The target is an ASCH domain-containing protein.

Target sequence: MIPQIPLKYRDAERWSFGDTESSADELAKRVIAGTKTATCSNLDDDPEPEPGEIFVVVDGRNNPVCAVQLTEVKQVPFDQVTEQHAWEEGEGDRTLAYWRAEHQRFFEEYEMFEPTMPLLLMKFRMIEKF

Starting binder sequence: LKLRAKRVLSREIAAVARRLVRREGVPADGIRSEGYLPYENFLRLSPRVQAIIRRFFVLDEDDR

Predicted starting complex, target first:
């Protein structure tokens, strides 16, 4: 059976988490399980998403798996990210140490990392499983 | 003619890609989770940033 997006979410922006098929599969499962309720990105020139905005999470094969609704958006420097955020982002063992190591490595790969770099932190909740 | 994302991008990857592209003075408005990059804009990028873009985007000859 091919998963279908309910009509009311048809135009919602798709979200993937992770940069490989397997990580996107794993992190989508963590969203559905309630383990992952947050994400982050570097700050860029694009308009920030707004609380209330709805996104469709996809797995590593672009299959829609659930709808989530953004509940909080804030700018936080990398070195001020908290244990609570790392837990909510729900990646790896959910510790701040893991979060810091992986995100520093990620940003260093793209020559962006500074300890005070601003990040956009986004919280969300799942509103419908497909 | 454009490049299109191979898969839905993570928000982290899309934001990085936009920053790298804009840092070289090239428009990046189409770089989103399901977005695109016009081929003429891709050609303006340094070889390093081109290589990064090719990890996530492919040439899309379909005009739809």
């Amino acid at each position: 059976m091919i998963p279908q997006i309910p009509l009311k979410y048809r135009d919602a922006e798709r979200w993937s988490f992770g940069d490989t098929e397997s990580s996107a599969d794993e992190l989508a499962k963590r969203v559905i399980a309630g383990t992952k309720t947050a994400t982050c990105s570097n700050l860029d020139d694009d308009p920030e998403p707004e609380p209330g905005e709805i996104f469709v999470v996809v797995d590593g094969r672009n299959n829609p798996v659930c709808a989530v609704q953004l509940t909080e958006v804030k700018q936080v420097p990398f070195d001020q990210v908290t244990e609570q955020h790392a837990w909510e982002e729900g990646e790896g063992d959910r510790t701040l140490a893991y979060w810091r190591a992986e995100h520093q490595r990620f940003f260093e790969e793209y020559e962006m990392f500074e300890p005070t770099m601003p990040l956009l932190l986004m919280k969300f909740r799942m509103i419908e499983k497909f | 003619l454009k490049l299109r994302a191979k898969r839905v991008l993570s928000r982290e990857i899309a934001a990085v890609a936009r920053r790298l592209v804009r840092r070289e003075g090239v428009p990046a408005d189409g770089i989103r989770s399901e977005g695109y990059l016009p081929y003429e804009n891709f050609l303006r990028l340094s070889p390093r940033v081109q290589a990064i873009i090719r990890r996530f985007f492919v040439l899309d000859e379909d005009d739809r």

Every structure and every effect on binding described here is predicted by computation, not measured.

Binder residue E34 lies in a loop, where it rests against the target's R14 and forms a salt bridge with it. How would you characterise the effect of E to Q at position 34 on binding?

Prediction: Neutral, with binding about the same. Q34 still lies against R14 but has no charge to pair with it. The salt bridge seems to contribute little, as is common for charge pairs exposed to water. The starting design remains the parent sequence.

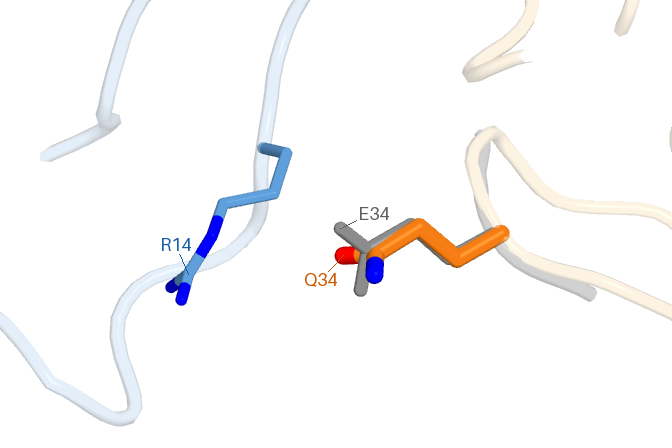
E to Q at position 34 beside target R14, with the old side chain in gray, the new one in orange and the target in blue. Throughout, dashed lines are the polar contacts of just the one model drawn; the text follows the consensus of the predictions, so the two can differ.

R19, in the binder's first helix, leans on the target's M112. How would you rate R to A at position 19 as a modification?

Prediction: Neutral, most likely. A19 only grazes target N42 and M112, while binder L20 loses touch with M112 and binder E34 loses its salt bridge. The long arginine apparently offers little net advantage over a methyl group. The parent sequence stands.

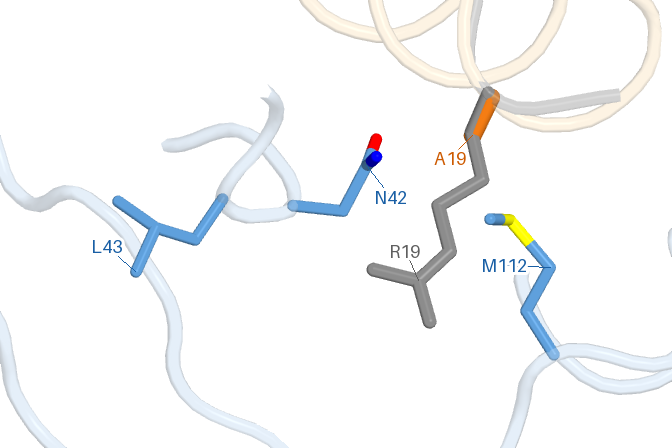
R to A at position 19, with target N42, L43 and M112.

Also in the first helix, I13 sits against the target's D19 and F106. Is it true that I to S at position 13 would leave binding unaffected?

Prediction: Yes, essentially unaffected. S13 gives up the contact with F106 but hydrogen-bonds to D19, as binder S10 now does too. Binder R7, V8 and R11 each shed some packing. Polar gains may offset nonpolar losses at this mixed patch, and the mutation is not kept.

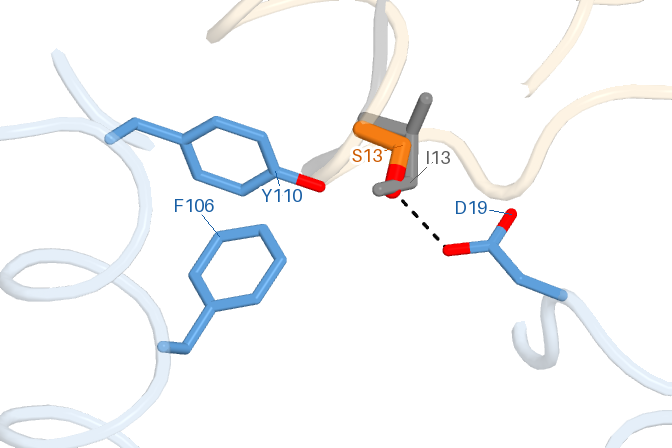
I to S at position 13, with target D19, F106 and Y110.

The binder's loop residue R7 lies along the target's T20 and E21. What effect does R to H at position 7 have on binding?

Prediction: Neutral, with no appreciable change. H7 leaves those residues and just brushes target N62, while binder R11 gains a backbone hydrogen bond with target S16. The arginine's contacts appear dispensable, or at least easy to compensate for. The parent sequence stays.

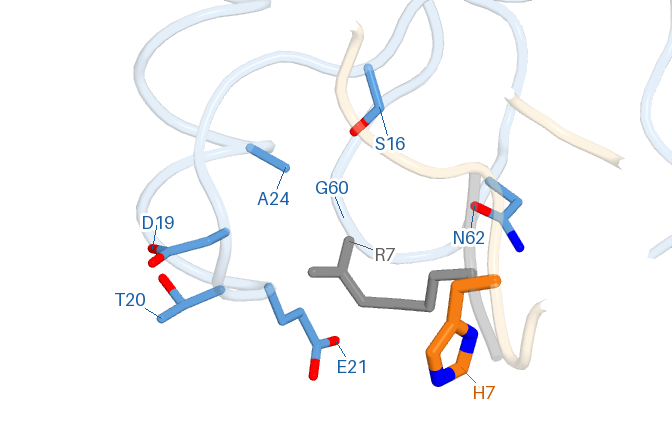
R to H at position 7, with nearby target residues including T20, E21 and N62.

In the same binder loop, S10 touches the target's F17. How does S to N at position 10 rate as a modification?

Prediction: Most likely neutral. The longer amide lies against target F17 and G18 and hydrogen-bonds to their backbone. Binder R7 and R11 also gain hydrogen bonds to the target's backbone, but they and binder E34 lose some packing. New hydrogen bonds need not help, since they often just replace bonds to water. This variant is set aside.

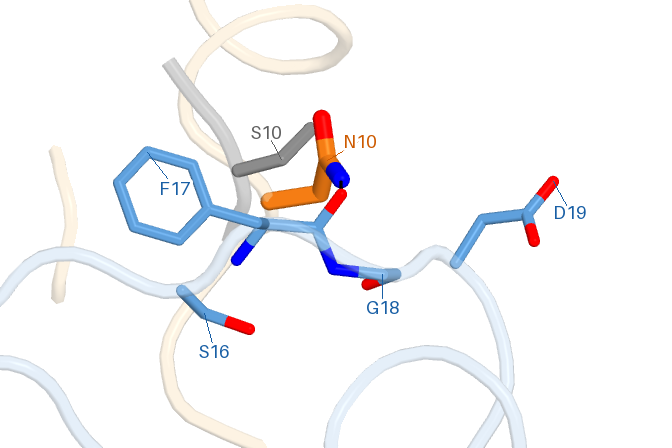
S to N at position 10, with target S16, F17, G18 and D19.

Consider again binder E34 and its salt bridge to the target's R14. Is it true that E to D at position 34 would leave binding as it is?

Prediction: Yes, essentially as it is. D34 keeps the charge but, being shorter, makes no lasting contact with the target. Elsewhere, binder R18 and R22 settle against target D44 and D45, respectively. Together with the glutamine variant, this suggests that neither charge nor reach matters much here. E34 is retained.

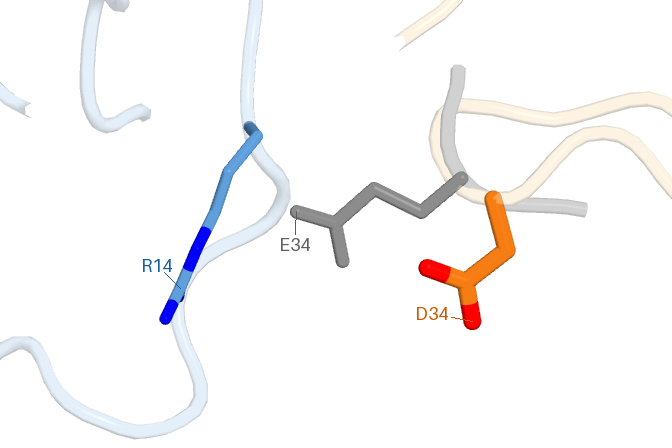
E to D at position 34, with target R14.

R32, in a binder loop, forms a salt bridge with the target's D46. How would you characterise the effect of R to P at position 32?

Prediction: Unfavourable, as binding suffers. P32 cannot make the salt bridge and only skims target E13. Binder S33 loses its hydrogen bond to the backbone of target R14, and binder R7 and V8 lose some packing. The cause could be the missing charge beside an acidic loop, proline's restriction of the backbone, or both. The mutation is dropped.

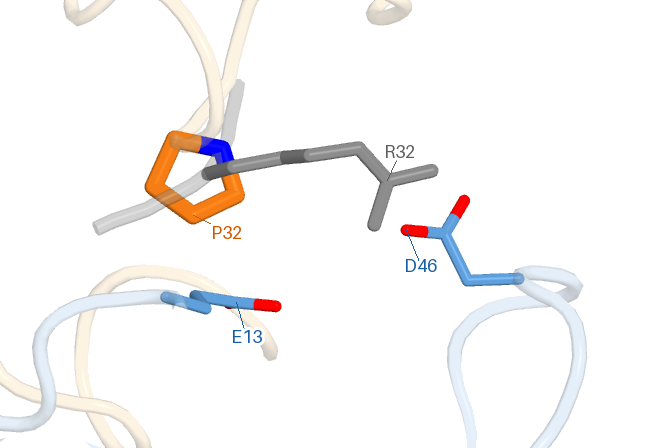
R to P at position 32, with target E13 and D46.

The binder's loop residue L9 makes only glancing contact with the target's S16. How would you rate L to K at position 9?

Prediction: Harmful, most likely. K9 has the same marginal contact. Binder R18 gains a contact with target D44 and binder E34 loses its salt bridge, but both changes also occur in neutral variants, so the contacts do not explain the result. Perhaps leucine helps to hold the binder's own loop in shape. L9 stays.

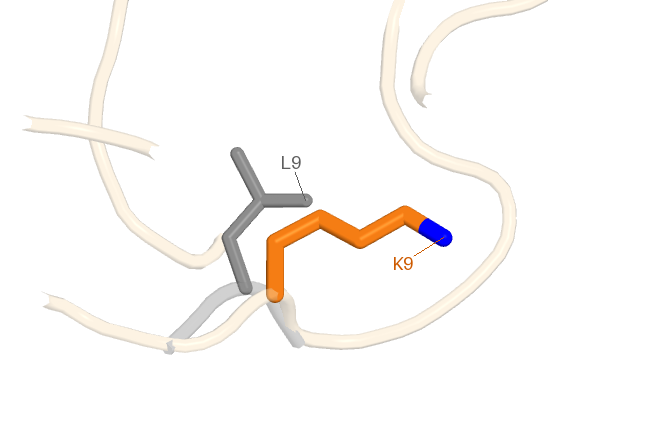
L to K at position 9, with no target residue near enough to be drawn.

A15, in the binder's first helix, hydrogen-bonds through its backbone to the target's N42. Is it true that A to V at position 15 would make no difference to binding?

Prediction: Yes, essentially none. V15 presses against target N42 and D44, but the backbone bonds to N42 from both this position and binder V16 disappear. Binder R11 and E12 gain hydrogen bonds to target S41 and H103, respectively. The extra bulk seems to trade one set of contacts for another, and the parent sequence is unchanged.

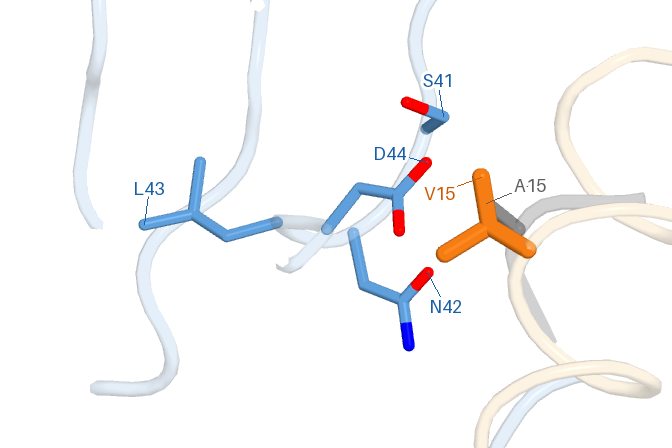
A to V at position 15, with target S41, N42, L43 and D44.

I52, in the binder's third helix, rests on the target's Y110. What is the effect of I to T at position 52 on binding?

Prediction: Neutral, with binding much as before. T52 also rests on Y110. Threonine branches close to the backbone as isoleucine does and has a methyl group, which may be all this contact needs. The mutation is not carried forward.

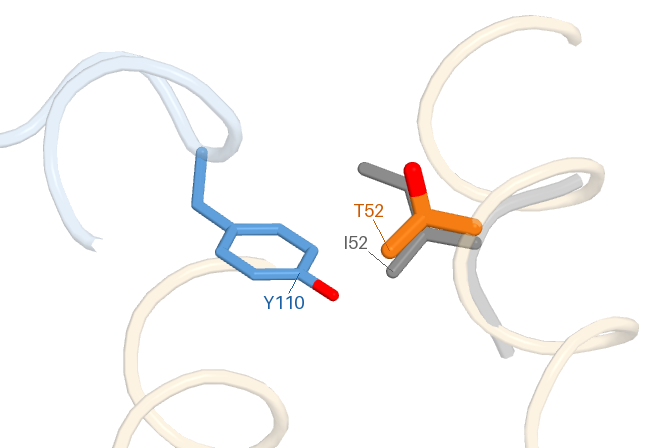
I to T at position 52, with target Y110.

Y36, on the binder's second strand, has no persistent contact with the target. How does Y to F at position 36 rate?

Prediction: Neutral, most likely. F36 also stays clear of the target, so the missing hydroxyl presumably costs the interface nothing. Binder L20 loses its contact with target M112 without evident penalty. The parent sequence holds.

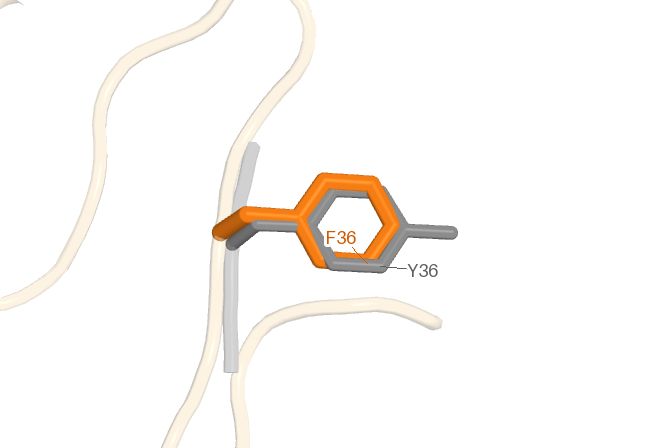
Y to F at position 36, with no target residue close enough to show.

Return to R19 in the binder's first helix, lying against the target's M112. Is it true that R to T at position 19 would leave binding unaffected?

Prediction: No, binding would rise. T19 keeps the contact with M112 and adds a hydrogen bond to target N42, which loses its bond to the backbone of binder A15. Binder R48 also gains a hydrogen bond to the backbone of target Y110. Because alanine was neutral, simply removing arginine is unlikely to be the explanation. Threonine probably suits the site by offering a hydroxyl to the amide and a nonpolar surface to the methionine. This variant becomes the parent sequence.

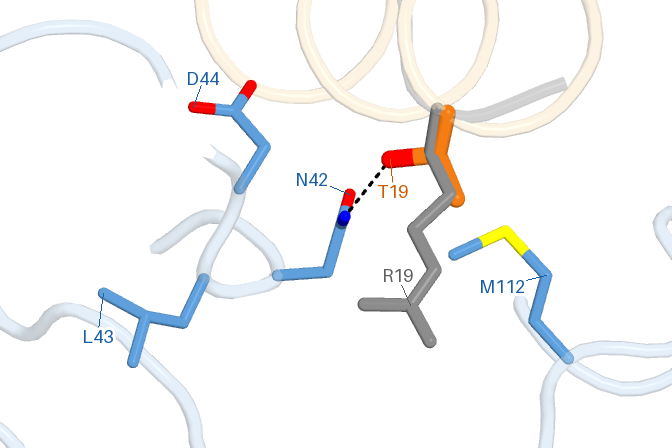
R to T at position 19, with target N42, L43, D44 and M112.

Next along the helix, binder L20 sits against the target's Y110. How would you characterise the effect of L to F at position 20?

Prediction: Unfavourable, with weaker binding. F20 still meets Y110, but binder R48 loses its new hydrogen bond to that residue's backbone. A large, rigid ring may fit less well than leucine and disturb the arrangement around the tyrosine. The parent sequence keeps L20 along with T19.

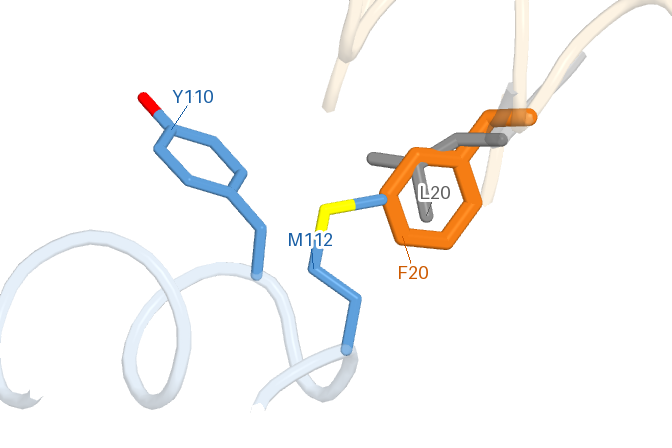
L to F at position 20, with target Y110 and M112.

The binder's loop residue S33 hydrogen-bonds to the backbone of the target's R14. How would you rate S to G at position 33?

Prediction: Beneficial, most likely. G33 loses that bond and only lightly touches target R14 and W15, so the gains lie elsewhere. Binder L9 forms a backbone-to-backbone hydrogen bond with target S16, binder A14 meets target W15, and binder R11 exchanges target P49 for F55. Binder V8 gives up its packing against S16. Glycine's small size and flexibility plausibly let the neighbouring segments seat better on the target. The parent sequence now carries both T19 and G33.

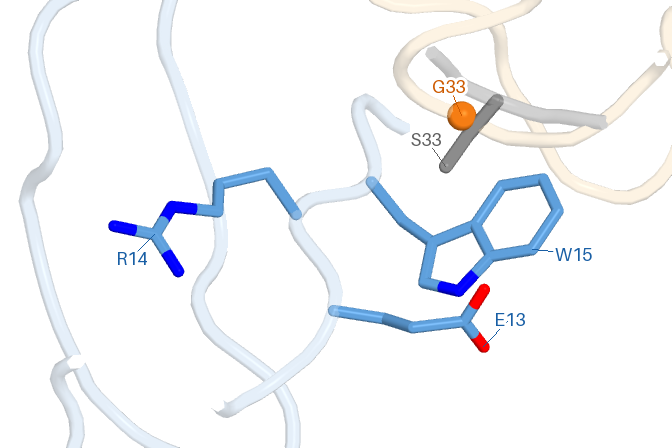
S to G at position 33, with target E13, R14 and W15.

E61, in the binder's C-terminal tail, makes no lasting contact with the target. Is it true that E to P at position 61 would leave binding untouched?

Prediction: Yes, essentially untouched. P61 does not engage the target either. Proline is probably tolerated here, unlike at position 32, because this stretch does not position any interface residues. The mutation is not adopted.

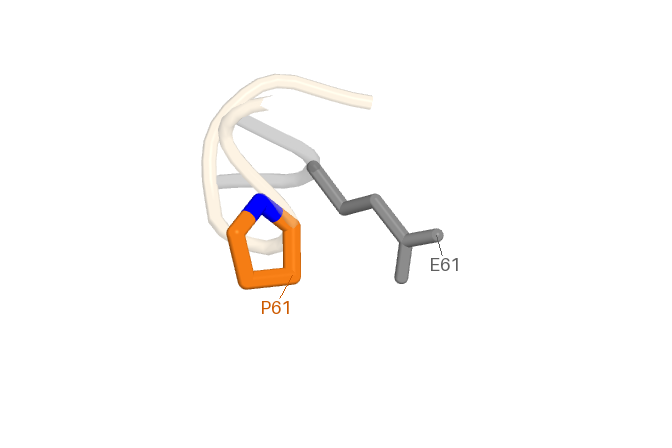
E to P at position 61, with no target residue in range to be drawn.

Its neighbour in the binder, D62, likewise has no regular partner on the target. What effect does D to S at position 62 have?

Prediction: Neutral, as binding is about the same. S62 remains uninvolved. Removing a negative charge might seem useful against a target with so many acidic residues, but this one is presumably too far away to matter. The parent sequence is kept.

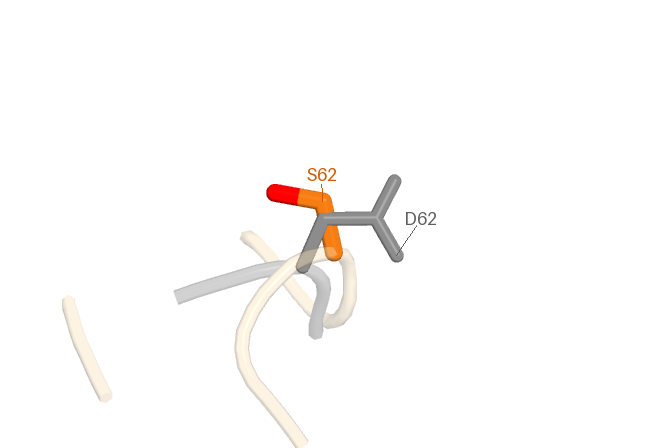
D to S at position 62, with no target residue nearby to draw.

I53, in the binder's third helix, has no consistent contact with the target. How does I to V at position 53 rate as a modification?

Prediction: Most likely neutral. V53 also makes none, and trimming a single carbon probably leaves the helix much as it was. The parent sequence retains I53.

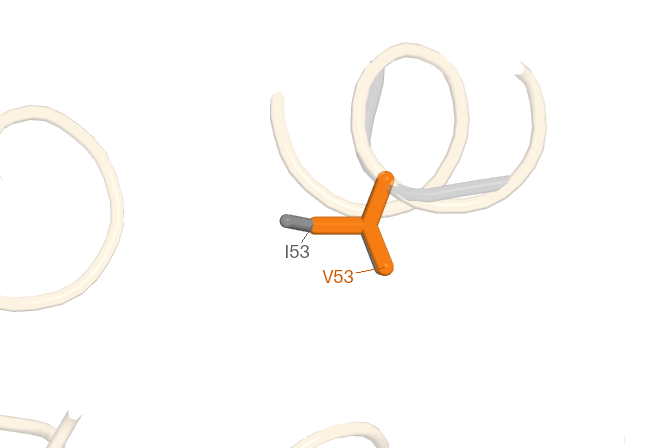
I to V at position 53, with no target residue close enough to appear.

In the current parent sequence, binder R7 lies along the target's T20 and E21 and hydrogen-bonds to the backbone of target D19. Is it true that R to Q at position 7 would leave binding unaffected?

Prediction: Yes, essentially unaffected. Q7 abandons those contacts and bonds instead to the backbone of target G60. As with histidine, the side chain can apparently change partners at little cost. R7 stays.

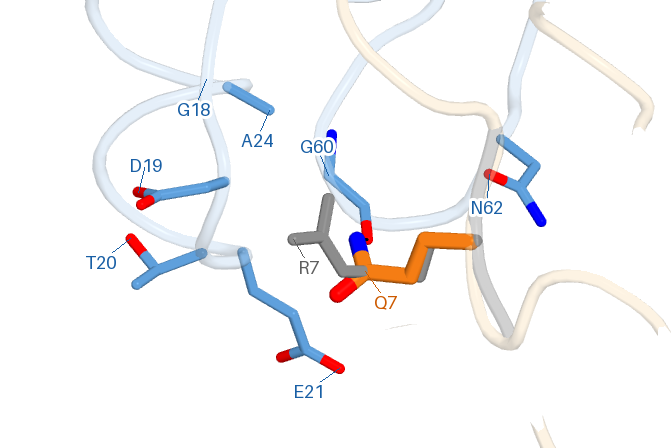
R to Q at position 7, with nearby target residues including D19, T20, E21 and G60.

The best design overall combines R to T at position 19 with S to G at position 33. It is predicted to bind far better than the starting design, and its interface is modelled with confidence.

Final binder sequence: LKLRAKRVLSREIAAVARTLVRREGVPADGIRGEGYLPYENFLRLSPRVQAIIRRFFVLDEDDR

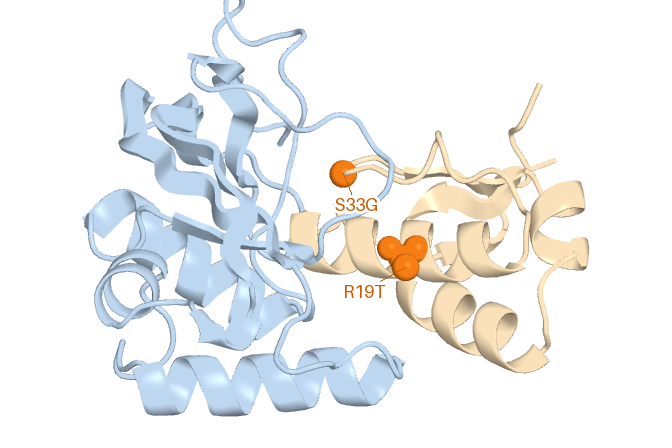
The whole final complex, with the target in pale blue, the binder in pale orange and the side chains that differ from the start as orange spheres.

The predictions favour a binder that covers the target's nonpolar patch of F106, F107, Y110 and M112 with aliphatic side chains. Binder V16 touches this whole patch, although no variant tests it, and L20 and I52 meet Y110. Position 19 does best with threonine, a small side chain that can both hydrogen-bond to target N42 and lie against M112.

They also favour a close fit along the target's loop from R14 to F17. Binder V8, L9 and S10 make backbone hydrogen bonds to target S16, V8 lies against target W15 and V58, and R11 reaches target W15, F55 and M122. Leucine at position 9 and glycine at position 33 appear to support this fit indirectly.

Around these patches, binder arginines answer the target's acidic residues: R11 pairs with E53, R18 with D44 and D46, R22 with D46, R32 with E13 and D46, R48 with E111, and R55 with E109. Of these arginines, only R32 is tested.

The predictions argue against proline at position 32, lysine at position 9 and phenylalanine at position 20. The substitutions tried at binder positions 7, 10, 13, 15, 34 and 52, and at 36, 53, 61 and 62 away from the interface, are tolerated but bring no predicted gain.